Scientist: How does a small protein grip a surface made largely of greasy helical side chains, with a few acidic groups among them? The target is an RWD domain-containing protein from Hymenolepis diminuta, and the design is a 71-residue minibinder.

The target sequence is: MSLLEFEMVGIKSAIESEDQMQYEYVDDTSSQFVIQRVFARPVTYIFHIPSNYPREIPTFQYIGEEARLVNSVNAFPDTDRTLTRLFLRVIFLDYLRYNIPFPDCFMAIDPIFYLYLQNQYESSTE

The starting binder is: GVEEVFIRRVKSISELYSRKKEFEKEKNALVFPLYSLFGSISEEEIEKAKKALIKYAEKKGAKKLYILVLN

Here is the predicted structure of the unmutated complex.
């Protein structure tokens, strides 16, 4: 089993468990992972997966109202640049933007990084 | 609440996946991976994750918690 296959199983399970942002799959290939947020104003998230992943890191593209999100995601310090961690950064900022607590179902796929994100949120808020 | 916590070390992504599927078949069990590709997971990080996962497992009514570590 490849790393990508393992990660996609976990990410899809977490999306199915989540019910506040109402993420839906749009497309799922070896080169792209695409989801749509249904909550509030619809937004499409495209994760580009390089053919030599994990040697090269995935990138993130945003289709919708806020180009600024891409810059915020890319500014997070992270030495372990998996698709899972990129995904978690993107959705964490969604929950943060709408002031909704980041749900525990995302802890299941990367508990260490989930706790890291929670700590960054606590340090950067009022 | 949680009666048993197991920390199991694994050597590959394939082993991580297969052991996770195996232990998930156990009644009242929850299974979580800890992995790093480019570094190592410290014992401090494992302990912090364990404490958080115990709380999560208690909330879900699980009796067994498996933590699968890939370093």
């Amino acid at each position: 089993m490849s790393l990508l296959e393992f990660e996609m199983v976990g990410i899809k399970s977490a999306i199915e468990s989540e019910d506040q942002m109402q993420y839906e799959y749009v497309d799922d290939t070896s080169s792209q992972f695409v989801i749509q947020r249904v909550f509030a104003r619809p937004v499409t998230y495209i994760f580009h997966i390089p053919s030599n992943y994990p040697r090269e890191i995935p990138t993130f593209q945003y289709i919708g109202e806020e180009a600024r999100l891409v810059n915020s995601v890319n500014a997070f310090p992270d030495t372990d640049r998996t698709l899972t961690r990129l995904f978690l950064r993107v959705i964490f900022l969604d929950y943060l933007r709408y002031n909704i607590p980041f749900p525990d179902c995302f802890m299941a796929i990367d508990p260490i990084f989930y706790l890291y994100l929670q700590n960054q949120y606590e340090s950067s808020t009022e | 609440g949680v009666e048993e916590v197991f920390i199991r070390r694994v050597k590959s992504i394939s082993e991580l996946y297969s052991r996770k599927k195996e232990f998930e078949k156990e009644k009242n069990a929850l299974v979580f991976p800890l992995y790093s590709l480019f570094g190592s997971i410290s014992e401090e990080e494992i302990e912090k994750a364990k404490k958080a996962l115990i709380k999560y497992a208690e909330k879900k009514g699980a009796k067994k918690l498996y933590i699968l570590v890939l370093n």

Colleague: Every structure and effect here comes from computed predictions, not measurement. At the start, the binder's first helix covers target Met1, Leu3, Phe6 and Val9. Its second strand and second helix meet the target stretch from Asp104 to Leu115, and a loop reaches target Asp80 and Thr82.

Scientist: The first step puts methionine in place of binder Leu37 and histidine in place of Lys60. Leu37 touches target Leu3 and Thr82, with a backbone hydrogen bond to Asp80, while Lys60 has no steady partner. Is binding impaired?

Colleague: Not at all; predicted binding is enhanced, and this becomes the current lead. Met37 keeps those contacts and adds target Pro54, His60 grazes target Asp104, and binder Tyr35 gains target Leu3. Methionine's flexible reach may help, but either mutation could be responsible.

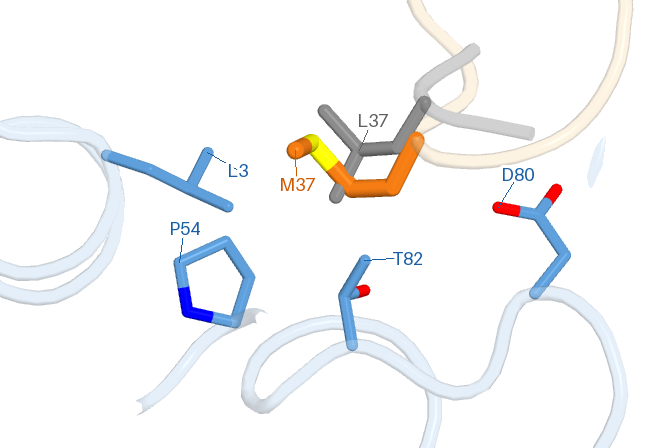
Methionine in place of Leu37 near target Leu3, Pro54, Asp80 and Thr82, with the old side chain gray, the new one orange and target residues blue. In every panel, a dashed line is a polar contact in that particular model; the description keeps to bonds found in a majority of the models.

Scientist: Suppose someone swaps in isoleucine for Phe32, a strand residue resting on target Ala108. Is that an upgrade?

Colleague: Yes, a predicted upgrade, and it carries forward. Ile32 touches both Ala108 and Pro111 of the target, and binder Tyr56 gains Ala108. A compact, branched side chain probably nestles here better than a flat ring.

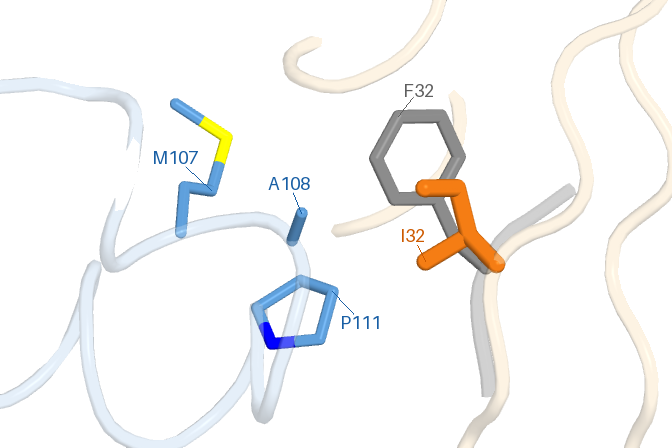
Isoleucine in place of Phe32, with target Met107, Ala108 and Pro111.

Scientist: Would tyrosine in place of that Ile32, against target Ala108 and Pro111, count as affinity-maturing?

Colleague: No, it erodes predicted affinity severely, so isoleucine stays. Tyr32 reaches the same residues, but binder Tyr56 loses target Ala108. The ring may crowd its neighbours, and its hydroxyl may be awkward to bury.

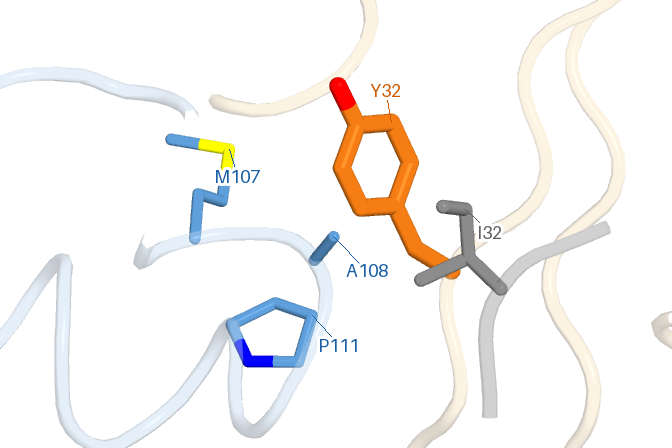
Tyrosine in place of Ile32, with target Met107, Ala108 and Pro111.

Scientist: Ile13 in the first helix touches target Met1, Leu3 and Phe6, and Ala52 in the second touches target Leu115. How does valine in place of both affect recognition?

Colleague: Recognition is predicted to suffer, so neither is kept. Val13 loses target Met1, and binder Ser36 loses its hydrogen bond to target Asp80, although Val52 adds target Met107. Valine may be too short at 13, but crowding at 52 could also contribute.

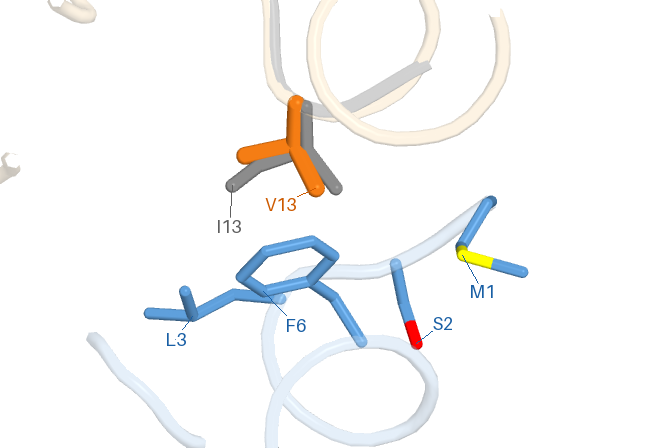
Valine in place of Ile13, with target Met1, Ser2, Leu3 and Phe6.

Scientist: In the current lead, loop residue Phe38 only skims target Pro54 and Thr79. Does valine in its place strengthen the hold?

Colleague: No, modelled binding stays roughly where it is, and so does the lead. Val38 lies against target Asp80 instead. The ring apparently contributes little.

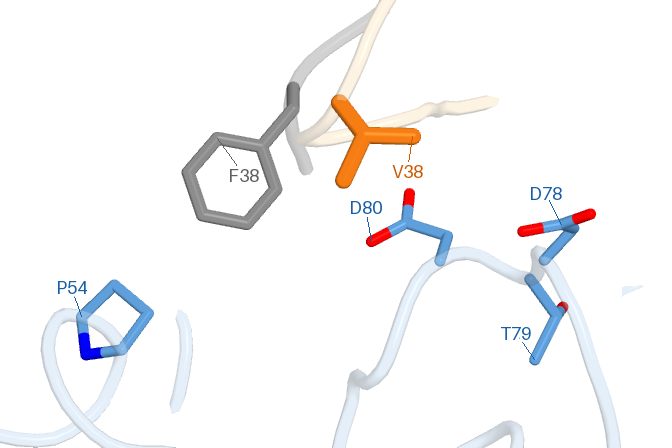
Valine in place of Phe38, with target Pro54, Asp78, Thr79 and Asp80.

Scientist: Leu16 leans on target Phe6, and Leu53 on target Pro111. In which direction do arginine in place of Leu16 and glutamate in place of Leu53 push binding?

Colleague: Steeply downward in the prediction, and both are dropped. No reliable bound arrangement emerges, so there are no new contacts to read. Burying charges against nonpolar surfaces is a likely cost, though the blame can't be divided.

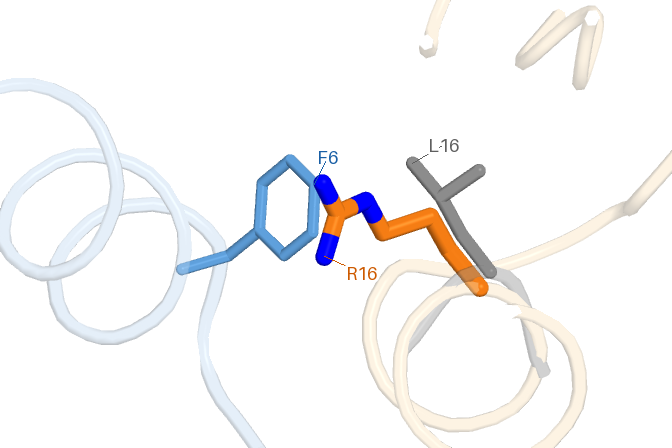
Arginine in place of Leu16 near target Phe6, with the variant laid onto the earlier design's pose.

Scientist: Next come glutamine in place of Pro33, which touches target Phe6, and leucine in place of Phe38, with its light touch on target Pro54 and Thr79. Is binding impaired?

Colleague: No, predicted binding is preserved, and the lead is unchanged. Gln33 keeps Phe6 and hydrogen-bonds to the target backbone at Ala108 and Ile109. Leu38 meets target Asp80 and bonds to it through its own backbone. New hydrogen bonds may merely repay the cost of displacing water.

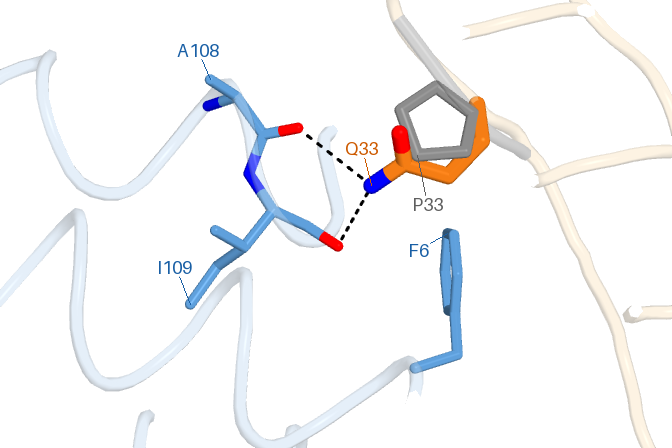
Glutamine in place of Pro33, with target Phe6, Ala108 and Ile109.

Scientist: Suppose lysine takes the place of Ile32, on target Ala108 and Pro111, and isoleucine the place of Leu34, on target Pro111 and Ile112. An upgrade?

Colleague: No, a large predicted downgrade, and it is set aside. Both positions lose Pro111, which binder Ala49 picks up. Binder Tyr17 also loses target Phe6, and binder Tyr35 its hydrogen bond to target Thr84. The added charge, the altered branching or both may shift the whole interface.

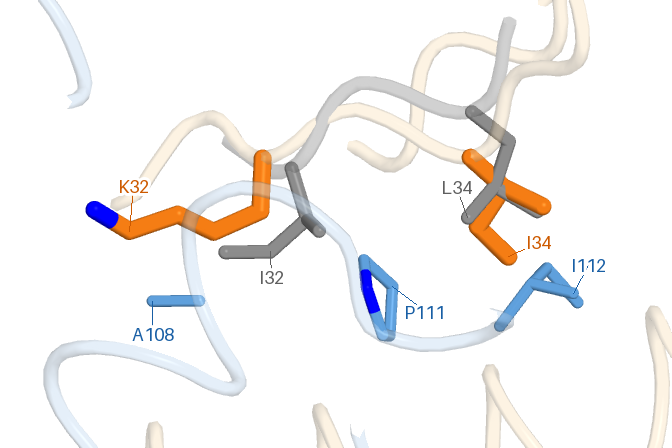
Lysine in place of Ile32 and isoleucine in place of Leu34, with target Ala108, Pro111 and Ile112.

Scientist: Ile13 spans target Met1, Leu3 and Phe6, and Lys59 forms a salt bridge with target Asp104. Would tyrosine in place of Ile13, with histidine in place of Lys59, mature affinity?

Colleague: No, computed affinity falls, so the lead stands. Tyr13 loses target Met1, and His59 trades the salt bridge for a hydrogen bond. Either could account for the drop.

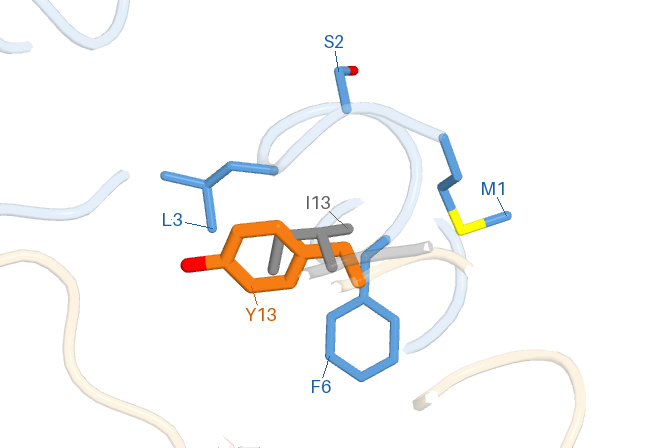
Tyrosine in place of Ile13, with target Met1, Ser2, Leu3 and Phe6.

Scientist: Help me understand what tryptophan alone does for recognition in place of Ile13, at that same three-residue patch.

Colleague: Predicted recognition suffers, and Ile13 remains. Trp13 retains target Leu3 and Phe6 but loses Met1, as valine and tyrosine do. With smaller and larger replacements sharing that loss, isoleucine's shape seems to matter more than bulk.

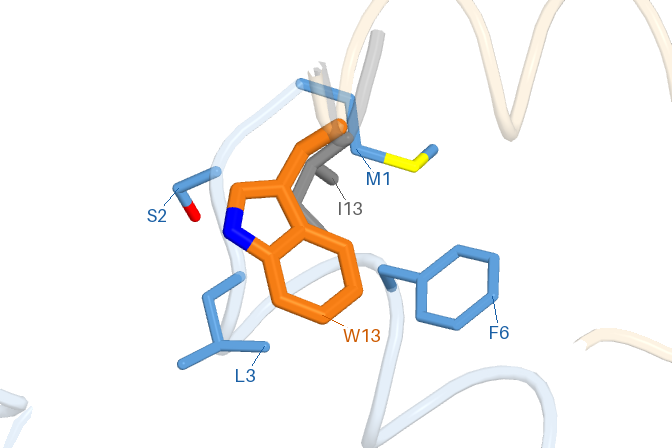
Tryptophan in place of Ile13, with target Met1, Ser2, Leu3 and Phe6.

Scientist: Met37 touches target Thr82 in the current lead, and Lys51 has no lasting target contact. Does leucine in place of Met37, with glutamate in place of Lys51, strengthen the hold?

Colleague: No, predicted binding hardly moves, and neither is adopted. Leu37 touches target Leu3 and Thr82 and makes the backbone bond to Asp80, while Glu51 stays clear of the target. This hints that His60 matters to the first step's gain, without proving it.

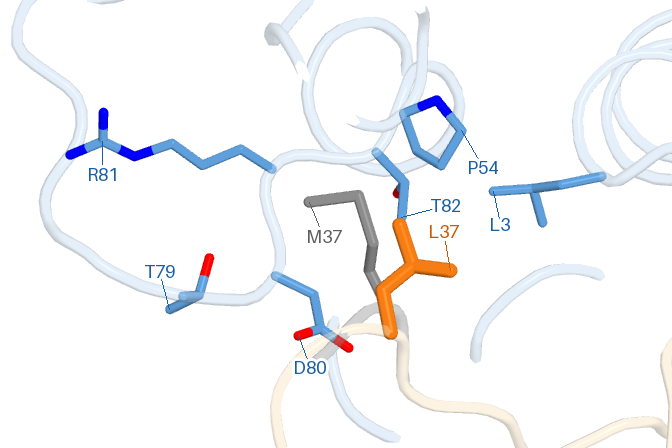
Leucine in place of Met37, with target Leu3, Pro54, Asp80 and Thr82.

Scientist: Which way does glycine in place of Leu34 push binding, given that leucine covers target Pro111 and Ile112?

Colleague: Sharply downward, by prediction, so Leu34 stays. The complex no longer settles into a trustworthy arrangement. Glycine removes the hydrophobic side chain and may loosen the strand too, which suggests Leu34 is an anchor.

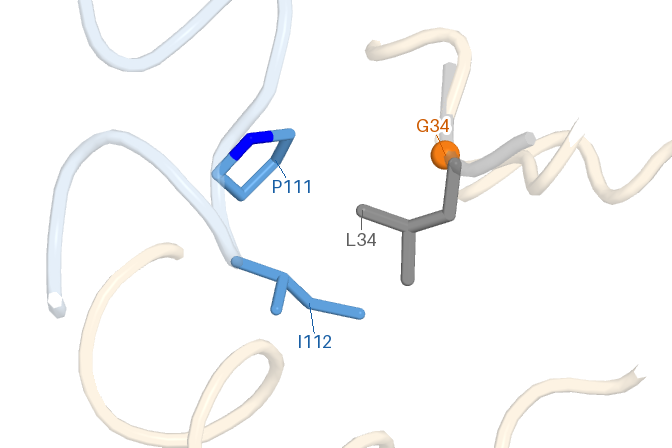
Glycine in place of Leu34, with target Pro111 and Ile112.

Scientist: Neither Lys20 in the first helix nor Leu30 in the second strand has a steady target contact. Is binding impaired by methionine in place of Lys20 and valine in place of Leu30?

Colleague: No, predicted binding improves, making this the current lead. Met20 joins the cluster around target Phe6, while Val30 remains out of contact. More nonpolar cover for that ring is a plausible reason, although valine could help indirectly.

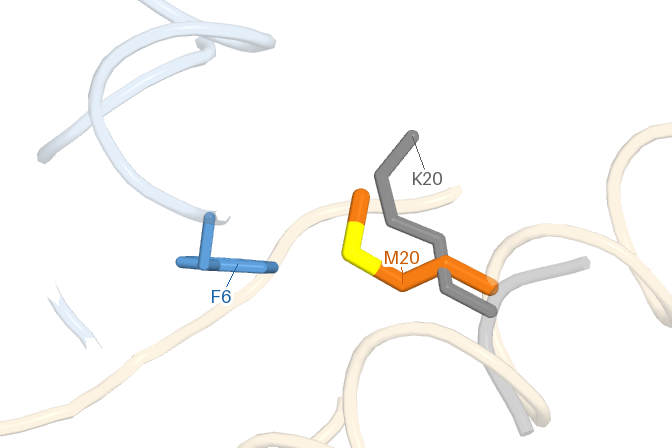
Methionine in place of Lys20, with target Phe6.

Scientist: Ser14 hydrogen-bonds to the backbone of target Met1, and Lys59 has its salt bridge to target Asp104. Would alanine in place of Ser14 and histidine in place of Lys59 be an upgrade?

Colleague: More of a wash in the model, so the lead holds. Ala14 only brushes Met1, and His59 hydrogen-bonds to Asp104. Neither original interaction looks essential, which points toward Tyr13 as the trouble in the earlier pairing with His59.

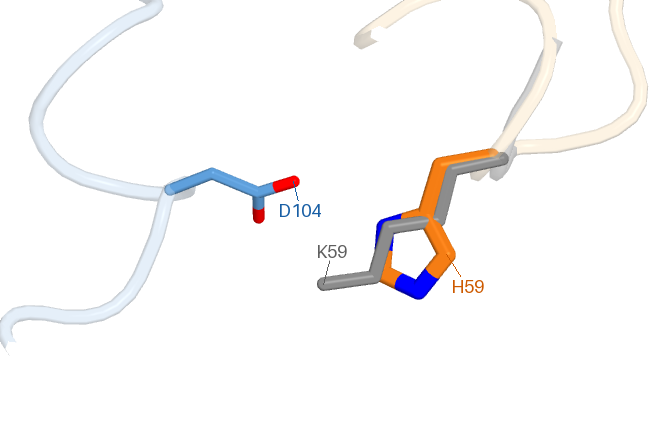
Histidine in place of Lys59, with target Asp104.

Scientist: Leu53 now touches target Met107 and Pro111, and Tyr56 touches target Asp104 and Met107. Are isoleucine in place of Leu53 and tryptophan in place of Tyr56 affinity-maturing?

Colleague: No, they erode expected affinity and are left behind. Ile53 loses Met107. Trp56 keeps its contacts, adds target Ala108 and bonds to the backbone of Asp104. Those additions may not offset a poorer fit at 53, or the larger ring may itself be a burden.

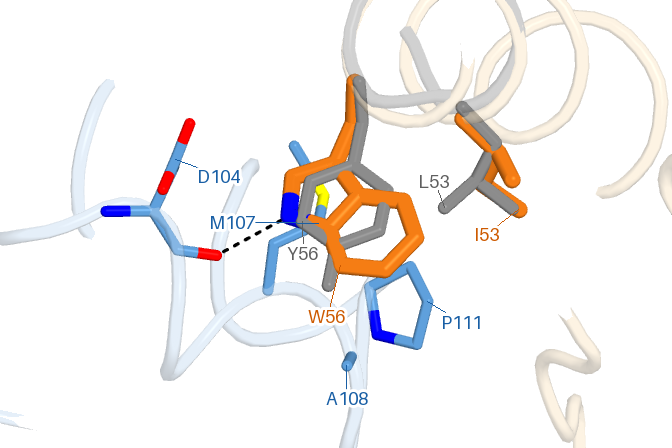
Isoleucine in place of Leu53 and tryptophan in place of Tyr56, with target Asp104, Met107, Ala108 and Pro111.

Scientist: What happens to recognition with proline in place of Leu16, beside target Phe6?

Colleague: Predicted recognition suffers badly, and leucine is retained. Pro16 has no stable target contact. Binder Met20 loses target Phe6, and binder Ile13 loses target Met1, though binder Ser14 now lies against it. Proline lacks the backbone hydrogen a helix needs, so it probably distorts this one.

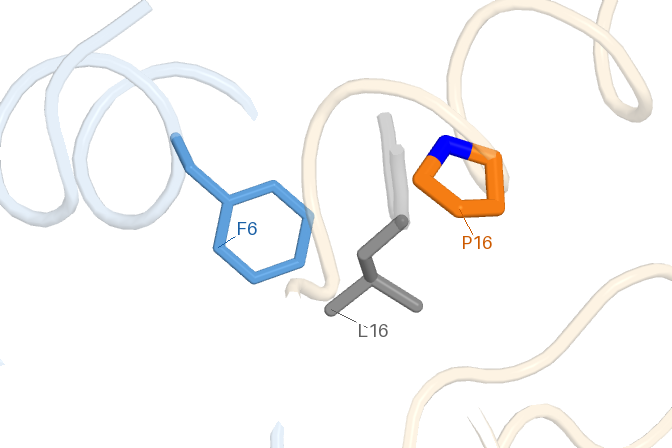
Proline in place of Leu16, with target Phe6.

Scientist: Does alanine in place of Pro33, another neighbour of target Phe6, strengthen the hold?

Colleague: No, computed binding stays about level, and the lead keeps proline. Ala33 just grazes target Phe6 and Pro111. Together with the glutamine result, that suggests a tolerant position.

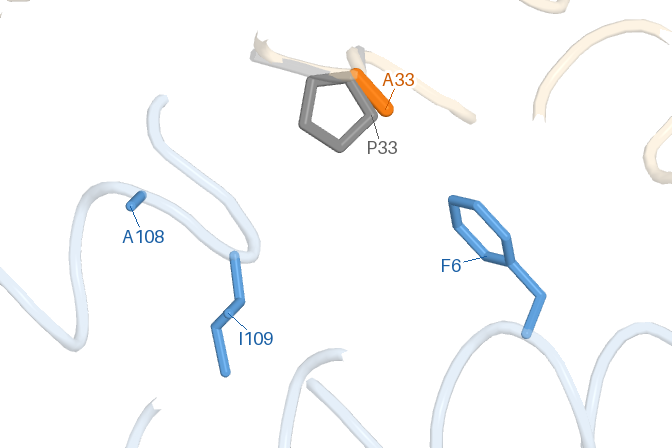
Alanine in place of Pro33, with target Phe6, Ala108 and Ile109.

Scientist: Leu16 touches target Phe6, and Tyr17 touches target Met1, Phe6 and Val9. Where do tyrosine in place of Leu16 and tryptophan in place of Tyr17 push binding?

Colleague: Far downward in the prediction, so neither is kept. Both retain their partners. Binder Ser14 loses its bond to target Met1, while binder Tyr35 gains one to target Glu7. These contacts don't explain so large a drop, though crowding is possible.

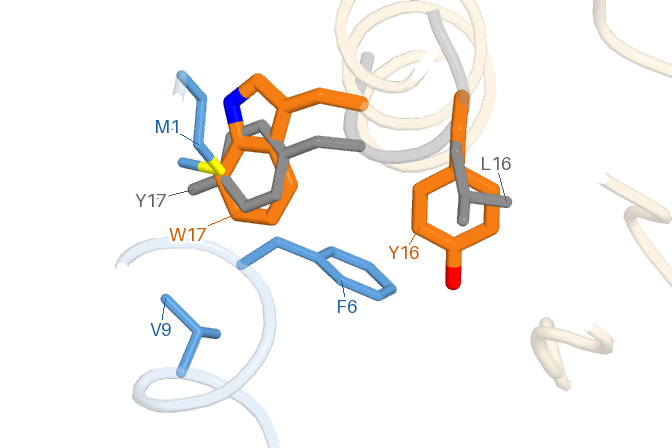
Tyrosine in place of Leu16 and tryptophan in place of Tyr17, with target Met1, Phe6 and Val9.

Scientist: Which design comes out best overall?

Colleague: The one carrying Met20, Val30, Ile32, Met37 and His60. It is predicted to bind far better than the start, with a confidently modelled interface.

Its sequence is: GVEEVFIRRVKSISELYSRMKEFEKEKNAVVIPLYSMFGSISEEEIEKAKKALIKYAEKHGAKKLYILVLN

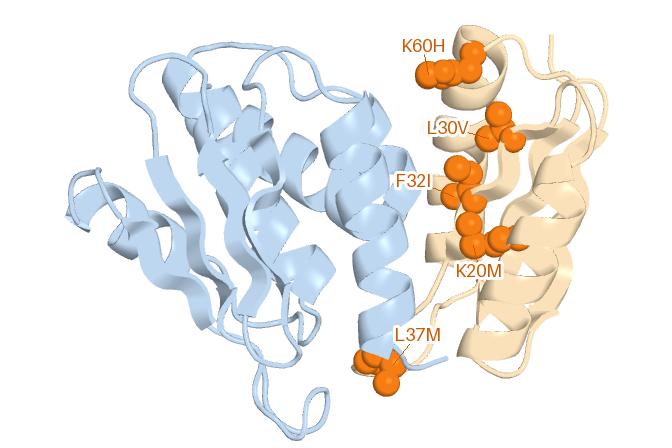
The final complex, with the target pale blue, the binder pale orange and side chains that differ from the start as orange spheres.

Scientist: So what does this target want from a binder?

Colleague: The predictions favor close-fitting hydrophobic cover on two patches. Around target Phe6 and its neighbours, that means Ile13, Leu16, Tyr17 and probably Met20 on an unbroken helix, with Tyr35 alongside. Across target Met107, Ala108, Pro111 and Ile112, it means compact Ile32, Leu34 and Leu53, flanked by Tyr56. Target Asp104 accepts polar partners, lysine or histidine at binder position 59 and histidine at 60. Binder positions 14, 33, 37 and 38 appear more forgiving.

The predictions disfavor large rings at 13 and 32, proline at 16 and glycine at 34. With less certainty, since those mutations come in pairs, they also argue against charges at 16, 32 and 53 and against enlarging 16 and 17 together.